The starting design was a 71-residue minibinder, modelled with its second and third helices lying against a mostly helical surface of bacterial 7,8-dihydroneopterin aldolase.

Target sequence: MKGTILLEGLEIECIVGIHPHERSEPQKLFVDVELDRDFDAAQATEDVEHTVDYVDLAQALTDLAVRGRFRLIETFAERAAEMIIETFRADRVGLEVKKPAAVPRARWAAVKVERFA

Starting binder sequence: SEEEERRLLRELKSTLRKAERLIKEGGDKKKVKKILRDLMADVIFFVAFAKDPKEGAEVYHKAKKLLYKLN

Here is the predicted structure of the unmutated complex.
Amino acid sequence: MKGTILLEGLEIECIVGIHPHERSEPQKLFVDVELDRDFDAAQATEDVEHTVDYVDLAQALTDLAVRGRFRLIETFAERAAEMIIETFRADRVGLEVKKPAAVPRARWAAVKVERFA
Amino acid sequence: SEEEERRLLRELKSTLRKAERLIKEGGDKKKVKKILRDLMADVIFFVAFAKDPKEGAEVYHKAKKLLYKLN
Repeated sequence: MKGTILLEGLEIECIVGIHPHERSEPQKLFVDVELDRDFDAAQATEDVEHTVDYVDLAQALTDLAVRGRFRLIETFAERAAEMIIETFRADRVGLEVKKPAAVPRARWAAVKVERFA
Repeated sequence: SEEEERRLLRELKSTLRKAERLIKEGGDKKKVKKILRDLMADVIFFVAFAKDPKEGAEVYHKAKKLLYKLN
């Protein structure tokens, strides 16, 4: 059985951006994830190895963003998608990353990426 | 570089074996859990940037399995 796992509105506090003040002052990113996967193996075993743990996914995204100190949210989104495909064994991942206060008069700037296995 | 990537992978695997040894020797569960969580974070970063991430992903899953058994 194919299914989509959603993690929506994940808040990550991290260093992100190219401007000097952004290199020392943490900002909040908001991340939405869509992860397509075949659930048949997880159903057969109820083994953590064959399913996606929402907590682990959130922690992995947080770890990547915090350690990466990315200059561009595009780079974070691309690296995160690659990591999810490989580590969480997804058939497809969709990511949206919102950076509030990135542009004057805009509530946020955002990127969406999609990767297939 | 590919040489640096292979070196980093060897270090990740060595940390996993250290955790396995500490478990076998009846080591402090709190200390071992921290080692495994830190290892999983290190592997996530490795996998995100590696040209060949598969062995890193295997280390992640092994560490996660050990961590669950300690809980």

All structures were predicted, and the effect of each swap was inferred from a computed assessment of the interface, with nothing measured.

Helix 2 supplied the nonpolar centre. Its Ile44 rested on the target's Ala60, Met83 and Thr87, Phe45 on Leu64, Arg67 and Gly68, Val47 on Met83 and Glu86, and Phe49 on Phe70 and Arg79. Binder Ala48 sat against target Leu64 and Arg79, with a backbone hydrogen bond to the latter. Nearby, binder Ala41 touched target Asp63, and binder Asp42 formed a salt bridge with target Arg67.

Along helix 3, Pro53 met the target's Glu86, Tyr60 leaned on its Thr87, and His61 hydrogen-bonded to that threonine's backbone. Binder Lys64 and Lys65 paired with target Asp56 and Glu49, respectively. Each candidate was made from, and compared with, the best design so far, called the parent.

## Candidate 1: D42F and Y60V

With D42F and Y60V, the candidate underperformed badly in silico. Phenylalanine could not keep Asp42's salt bridge to target Arg67 and only grazed that residue. The smaller Val60 still reached target Thr87, as binder Val47 now did, but binder Lys64 lost its bridge to target Asp56. Either swap could have been responsible.

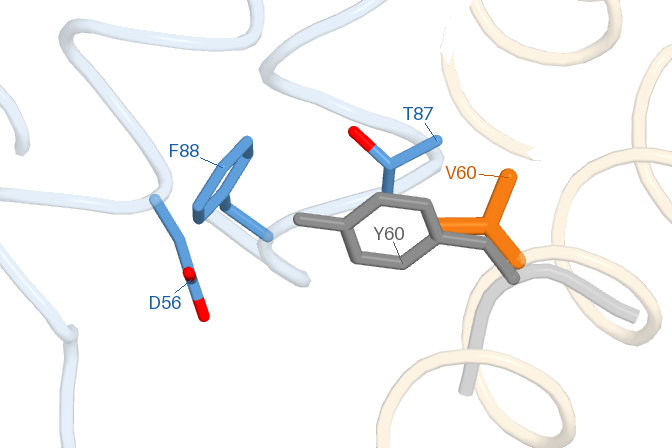
Y60V is shown with target Asp56, Thr87 and Phe88, with the old side chain in gray, the new one in orange and target residues in blue. In every panel, a dashed line is a polar contact in that particular model; the discussion ignores those that don't recur across predictions.

## Candidate 2: D42E and F49K

Pairing D42E with F49K was expected to reduce affinity sharply. Glu42 kept the negative charge but not the bridge to target Arg67. Lys49 replaced a ring that had lain against target Phe70 and Arg79 with a positive charge beside that arginine, and binder Phe45 came off target Leu64. Repulsion and lost packing were plausible causes.

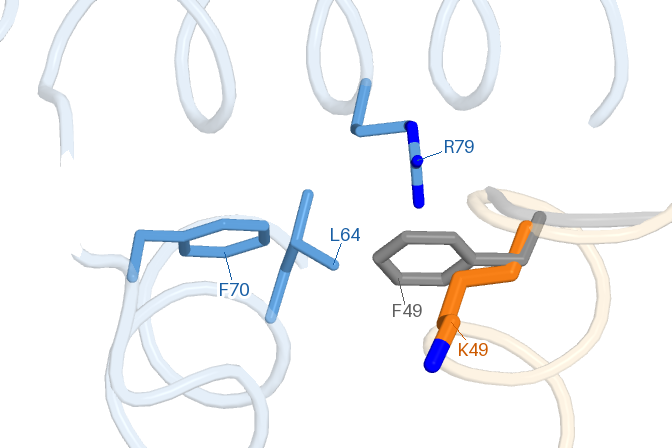
F49K is shown with target Leu64, Phe70 and Arg79.

## Candidate 3: V47A and Y60W

The candidate bearing V47A and Y60W came out behind in the prediction. Val47 had covered target Met83 and Glu86, whereas alanine merely brushed Met83 and Thr87. Trp60 extended the tyrosine's contact with target Thr87 to Asp56 and Phe88, and target Leu64 exchanged binder Phe45 for Ile44. The larger ring may have failed to repay the packing lost at position 47, or may have carried its own cost.

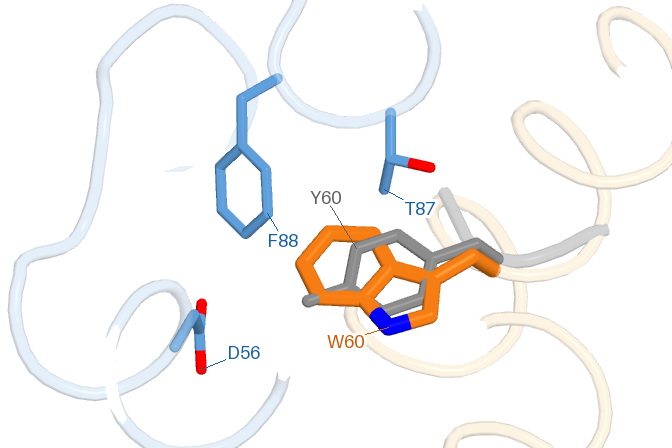
Y60W appears beside target Asp56, Thr87 and Phe88.

## Candidate 4: K54E and H61F

K54E with H61F was inferior by the score. Binder position 54 hardly reached target Glu86 with either charge. Phe61 settled against target Arg89 but, having no polar side-chain atoms, gave up histidine's hydrogen bond to the target backbone at Thr87. That loss seemed the likelier cause.

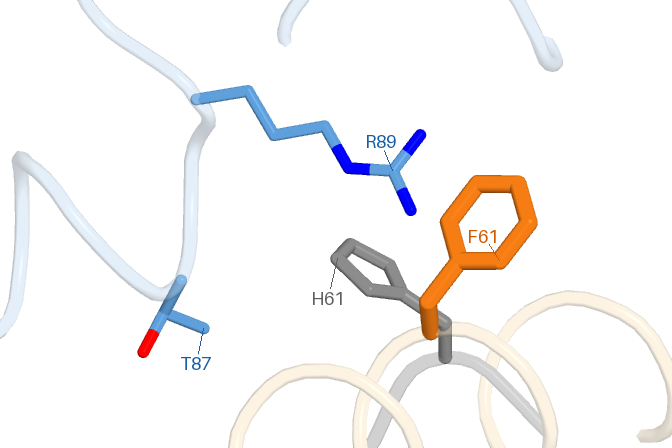
H61F is drawn with target Thr87 and Arg89.

## Candidate 5: A41D and H61G

A41D and H61G together underperformed in silico. Asp41 gained a backbone hydrogen bond to target Arg67, but pressed a negative charge against target Asp63, where alanine had been neutral. Gly61 lost the bond to target Thr87, and glycine also tends to destabilize helices. Both swaps may have contributed.

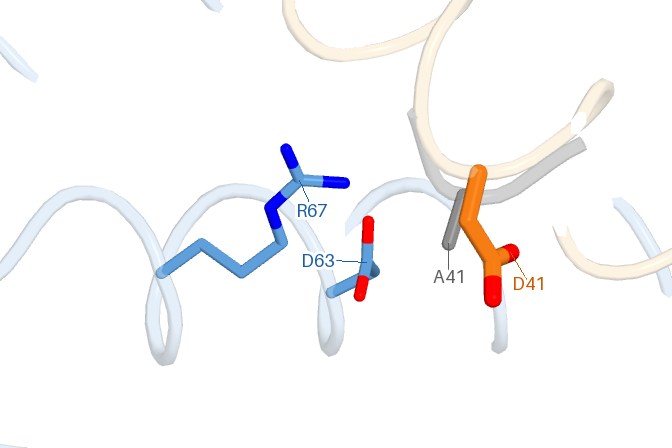
A41D is shown with target Asp63 and Arg67.

## Candidate 6: A41R and A48V

The prediction put A41R with A48V far behind the parent. Arg41 lost alanine's contact with target Asp63, and the binder shifted. Val48 kept the backbone bond to target Arg79 and now met Ala60, Asp63 and Met83 as well as Leu64.

Binder Phe45 and Phe49 found new contacts, but Asp42, Ile44 and Phe45 parted from target Arg67, Met83 and Leu64, respectively. Larger residues at these close-set alanine positions probably kept the helix from seating as before.

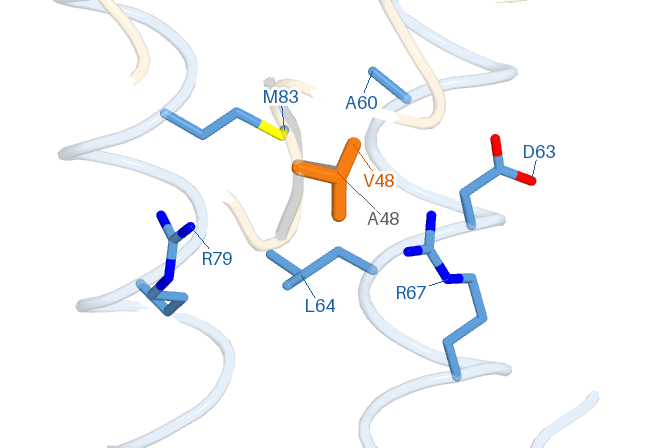
A48V is shown with target Ala60, Asp63, Leu64, Arg67, Arg79 and Met83, with the old binder superimposed on the new pose.

## Candidate 7: H61N

H61N alone came out about level in the prediction and was not adopted. Asparagine preserved the hydrogen bond to the target's Thr87 backbone, while binder Lys65 added packing against target Glu49. This suggested that the polar group mattered more at position 61 than the ring.

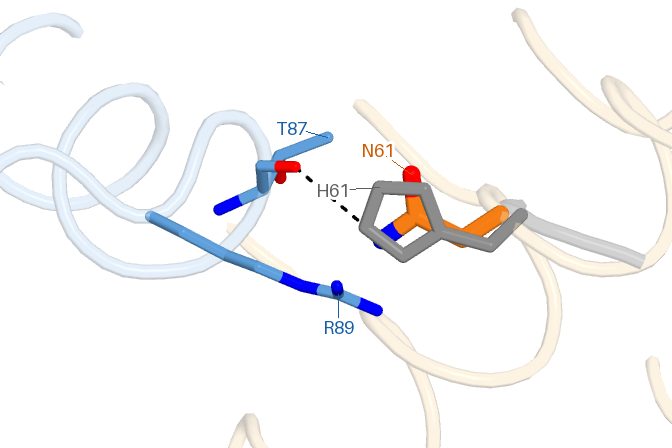
H61N appears with target Thr87 and Arg89.

## Candidate 8: D42E and K65M

Combining D42E with K65M left predicted affinity essentially unchanged, and the parent stayed. The salt bridges to target Arg67 and Glu49 both disappeared, so they appeared dispensable, as ion pairs competing with water often are. The result also pointed to F49K as the main liability in candidate 2, which shared D42E.

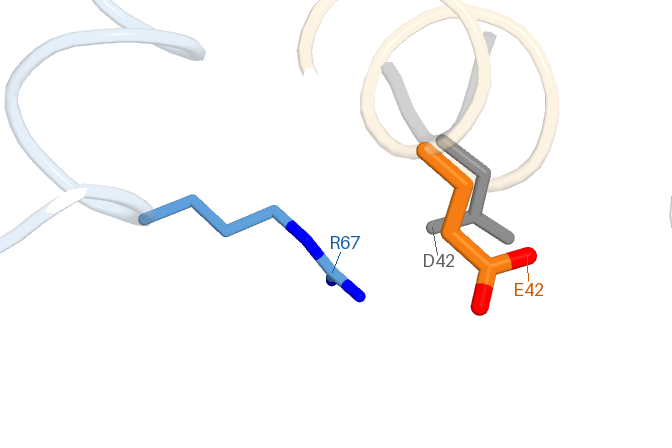
D42E is shown beside target Arg67.

## Candidate 9: A48D and Y60N

By the score, A48D with Y60N was greatly inferior. The model could not place this binder reliably, so no new contacts could be read. A carboxylate where Ala48 had nestled against target Leu64 would probably be costly to bury, and asparagine lacked the ring that had covered target Thr87.

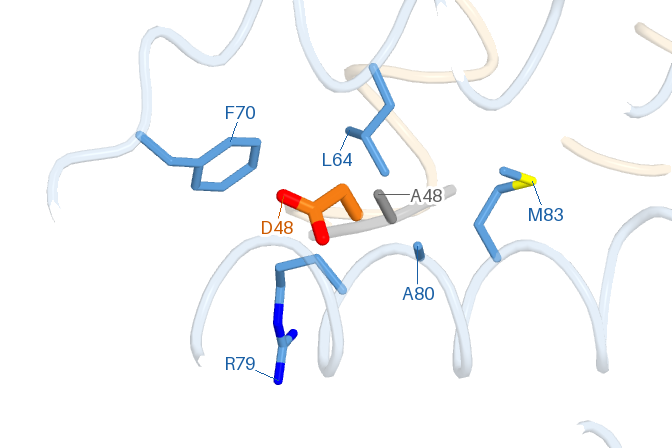
A48D is shown with target Leu64, Phe70, Arg79, Ala80 and Met83, with the candidate superimposed on the parent's pose.

## Candidate 10: D38E and F45I

The candidate carrying D38E and F45I outperformed the starting design in silico and became the parent. Asp38 had made no lasting contact, but glutamate, one methylene longer, formed a salt bridge with target Arg67. Ile45 kept phenylalanine's contacts with target Leu64 and Arg67 while giving up Gly68. The gain could have come from the new ion pair, a better aliphatic fit, or both.

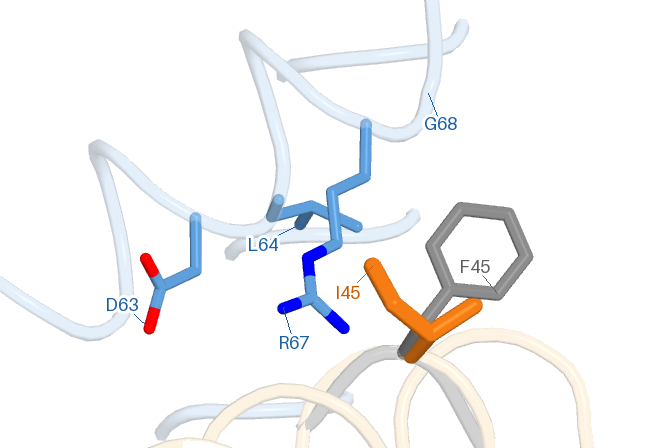
F45I is drawn with target Asp63, Leu64, Arg67 and Gly68.

## Candidate 11: V43S

V43S was expected to enhance affinity and was carried forward. Neither valine nor serine at this helix 2 position touched the target consistently, so the contacts did not explain the gain.

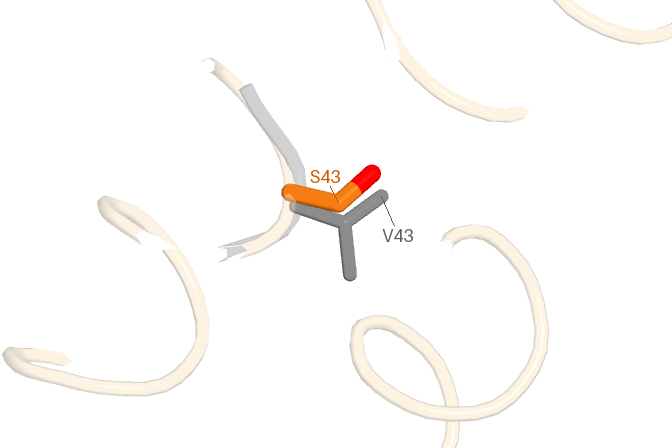
V43S is shown with no target residue near enough to draw.

## Candidate 12: I45M and V47I

Together, I45M and V47I came out ahead in the prediction, and both entered the parent. Their partners were unchanged: target Leu64 and Arg67 for Met45, and target Met83 and Glu86 for Ile47. Flexible methionine and the extra carbon of isoleucine may have filled the same spaces more closely, although their effects were not separated.

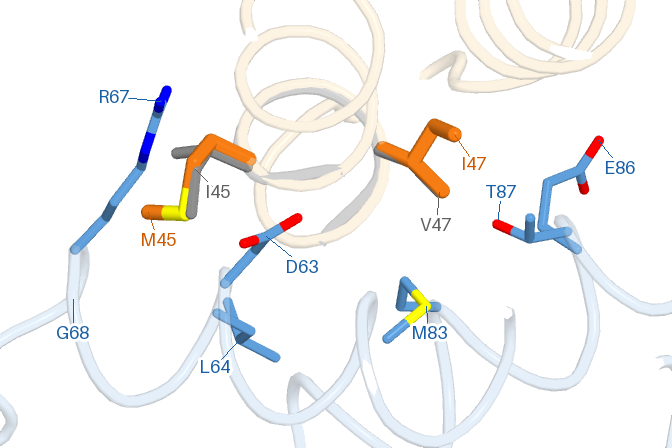
I45M and V47I appear with target Asp63, Leu64, Arg67, Gly68, Met83, Glu86 and Thr87.

## Candidate 13: P53E and Y68W

P53E with Y68W was expected to reduce affinity. Glu53 lay against target Glu86 as proline had, but brought like charges together. In the parent, binder Tyr68 hydrogen-bonded to target Asp53 and Asp56, whereas tryptophan, lacking the hydroxyl, held no stable contact. Both swaps seemed poorly matched to these acidic residues.

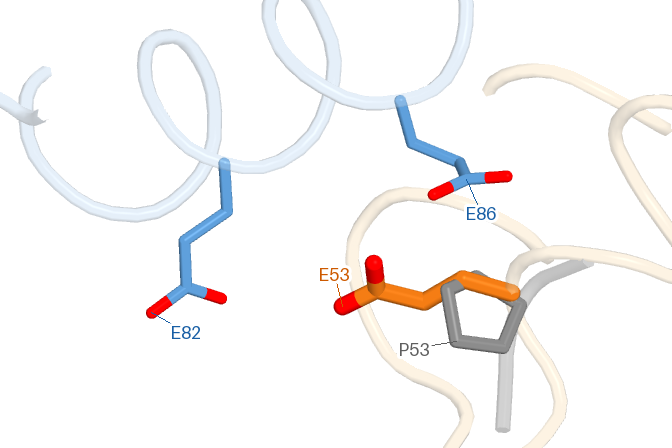
P53E is shown with target Glu82 and Glu86.

## Candidate 14: D42A

D42A roughly matched the parent in silico and was not retained. Alanine gave up the salt bridge to target Arg67, while binder His61 gained packing on target Thr87. The single swap showed that the charge at position 42 was unnecessary here, where binder Glu38 also paired with the arginine.

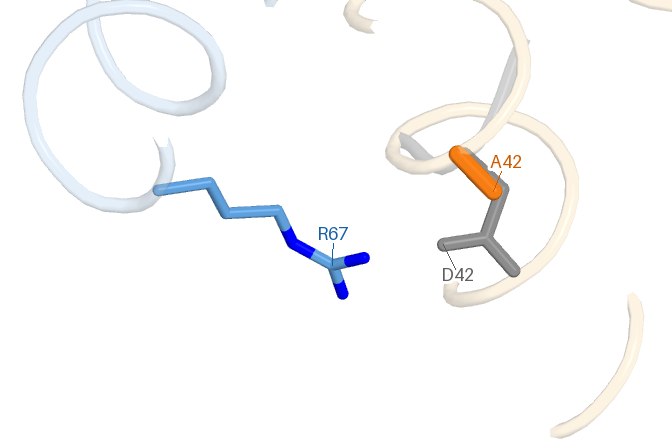
D42A is drawn beside target Arg67.

## Candidate 15: M45N and A57Y

With M45N and A57Y, the candidate fell far behind in the prediction. Short, polar Asn45 left target Leu64 and scarcely reached Arg67. Where Ala57 had only skimmed target Glu86, tyrosine spread across Glu82, Met83, Glu86 and Thr87 and hydrogen-bonded to Glu82.

Binder Ile44 picked up target Leu64, but Ile47 lost target Glu86, and the hydrogen bonds from His61 and Tyr68 to target Thr87 and Asp53 broke. A weakened nonpolar centre, crowding by tyrosine, or both apparently outweighed the new contacts.

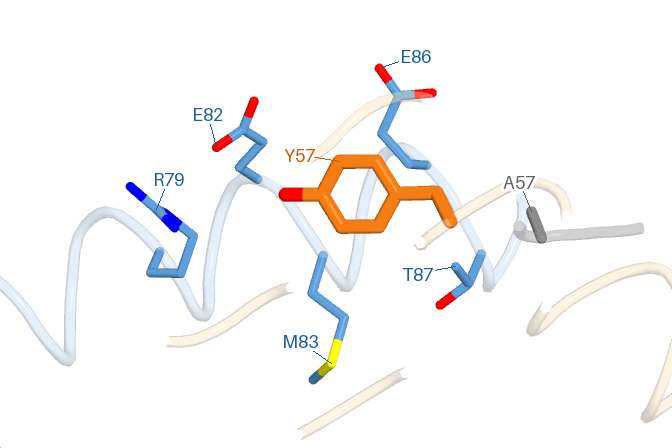
A57Y appears with target Arg79, Glu82, Met83, Glu86 and Thr87.

## Candidate 16: K54E and A57V

K54E with A57V was comparable by the score, leaving the parent in place. Position 54 lost its faint contact with target Glu86, while Val57 packed against target Glu86 and Thr87 more fully than alanine, without net benefit. Tolerance of K54E here supported H61F as the weakness in candidate 4.

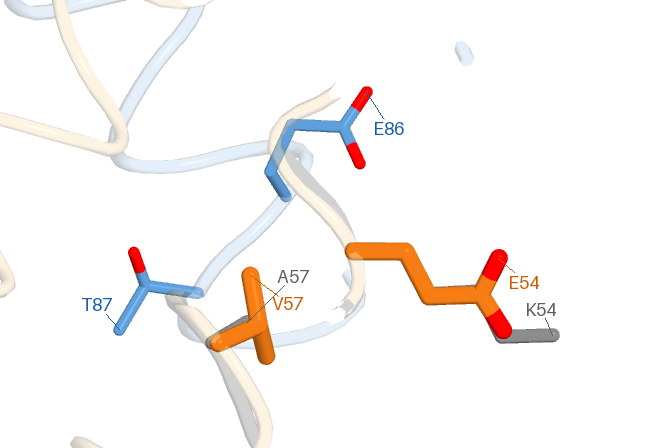
A57V and K54E are shown with target Glu86 and Thr87.

## Candidate 17: F49L and K64E

The F49L and K64E candidate underperformed in silico. Leucine, although nonpolar, lost the ring's contact with target Phe70 and only brushed Arg79. Glu64 replaced a salt bridge with a negative charge near target Asp53 and Asp56, and binder Tyr68 lost its bond to Asp53. Poorer packing and repulsion were both credible explanations.

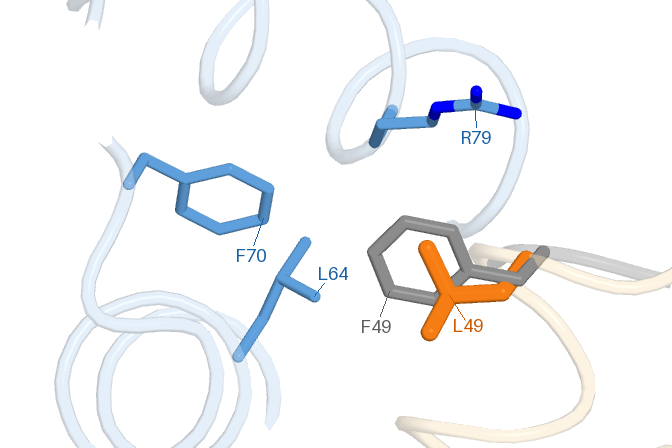
F49L is drawn with target Leu64, Phe70 and Arg79.

## Candidate 18: Y60S

On its own, Y60S was inferior by the score. Serine hardly reached target Thr87, and binder His61 and Tyr68 lost their hydrogen bonds to target Thr87 and Asp53, although Lys65 gained packing on target Glu49. The ring of Tyr60 may therefore have helped to position helix 3 for its other contacts.

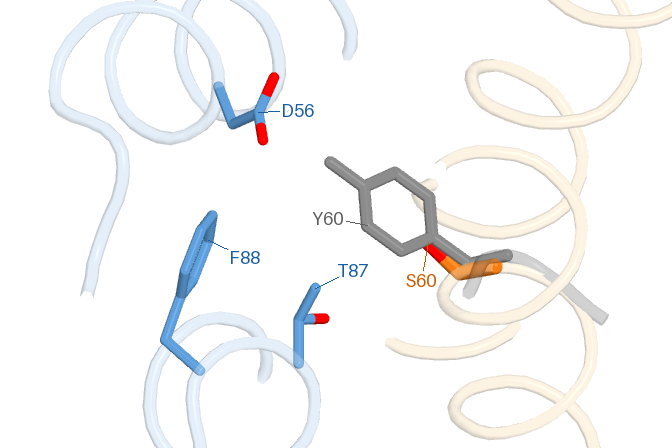
Y60S is shown with target Asp56, Thr87 and Phe88.

## The resulting design

Candidate 12 was the best overall and came out far ahead of the start, with a confidently predicted interface. Its net swaps, D38E, V43S, F45M and V47I, all lay in helix 2.

Final binder sequence: SEEEERRLLRELKSTLRKAERLIKEGGDKKKVKKILRELMADSIMFIAFAKDPKEGAEVYHKAKKLLYKLN

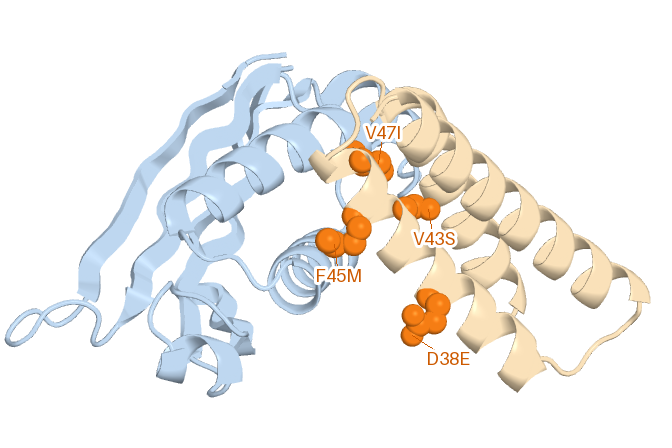
The final complex is shown with the target in pale blue, the binder in pale orange and the side chains that differ from the start as orange spheres.

The predictions favored a closely fitted nonpolar face on helix 2. Binder Ile44 and Ile47 covered target Met83, Met45 lay along target Leu64 and Arg67, and aromatic Phe49 met target Phe70 and Arg79, with small alanines at binder positions 41 and 48. The favored binder also had Glu38 within reach of target Arg67, and Ser43 for reasons the contacts did not reveal.

On helix 3, the predictions favored Tyr60 against target Thr87, histidine or asparagine at 61 to bond with that threonine's backbone, and Lys64 and Tyr68 facing the target's Asp53 and Asp56 patch. Binder positions 42, 54 and 65 tolerated change, and 57 accepted valine.

Because most swaps came in pairs, the individual cautions remained inferences. The predictions argued against acidic binder residues at 41, 53 or 64, lysine or leucine at 49, a short polar residue at 45, added bulk or charge at 48, and smaller side chains at 47 or 60.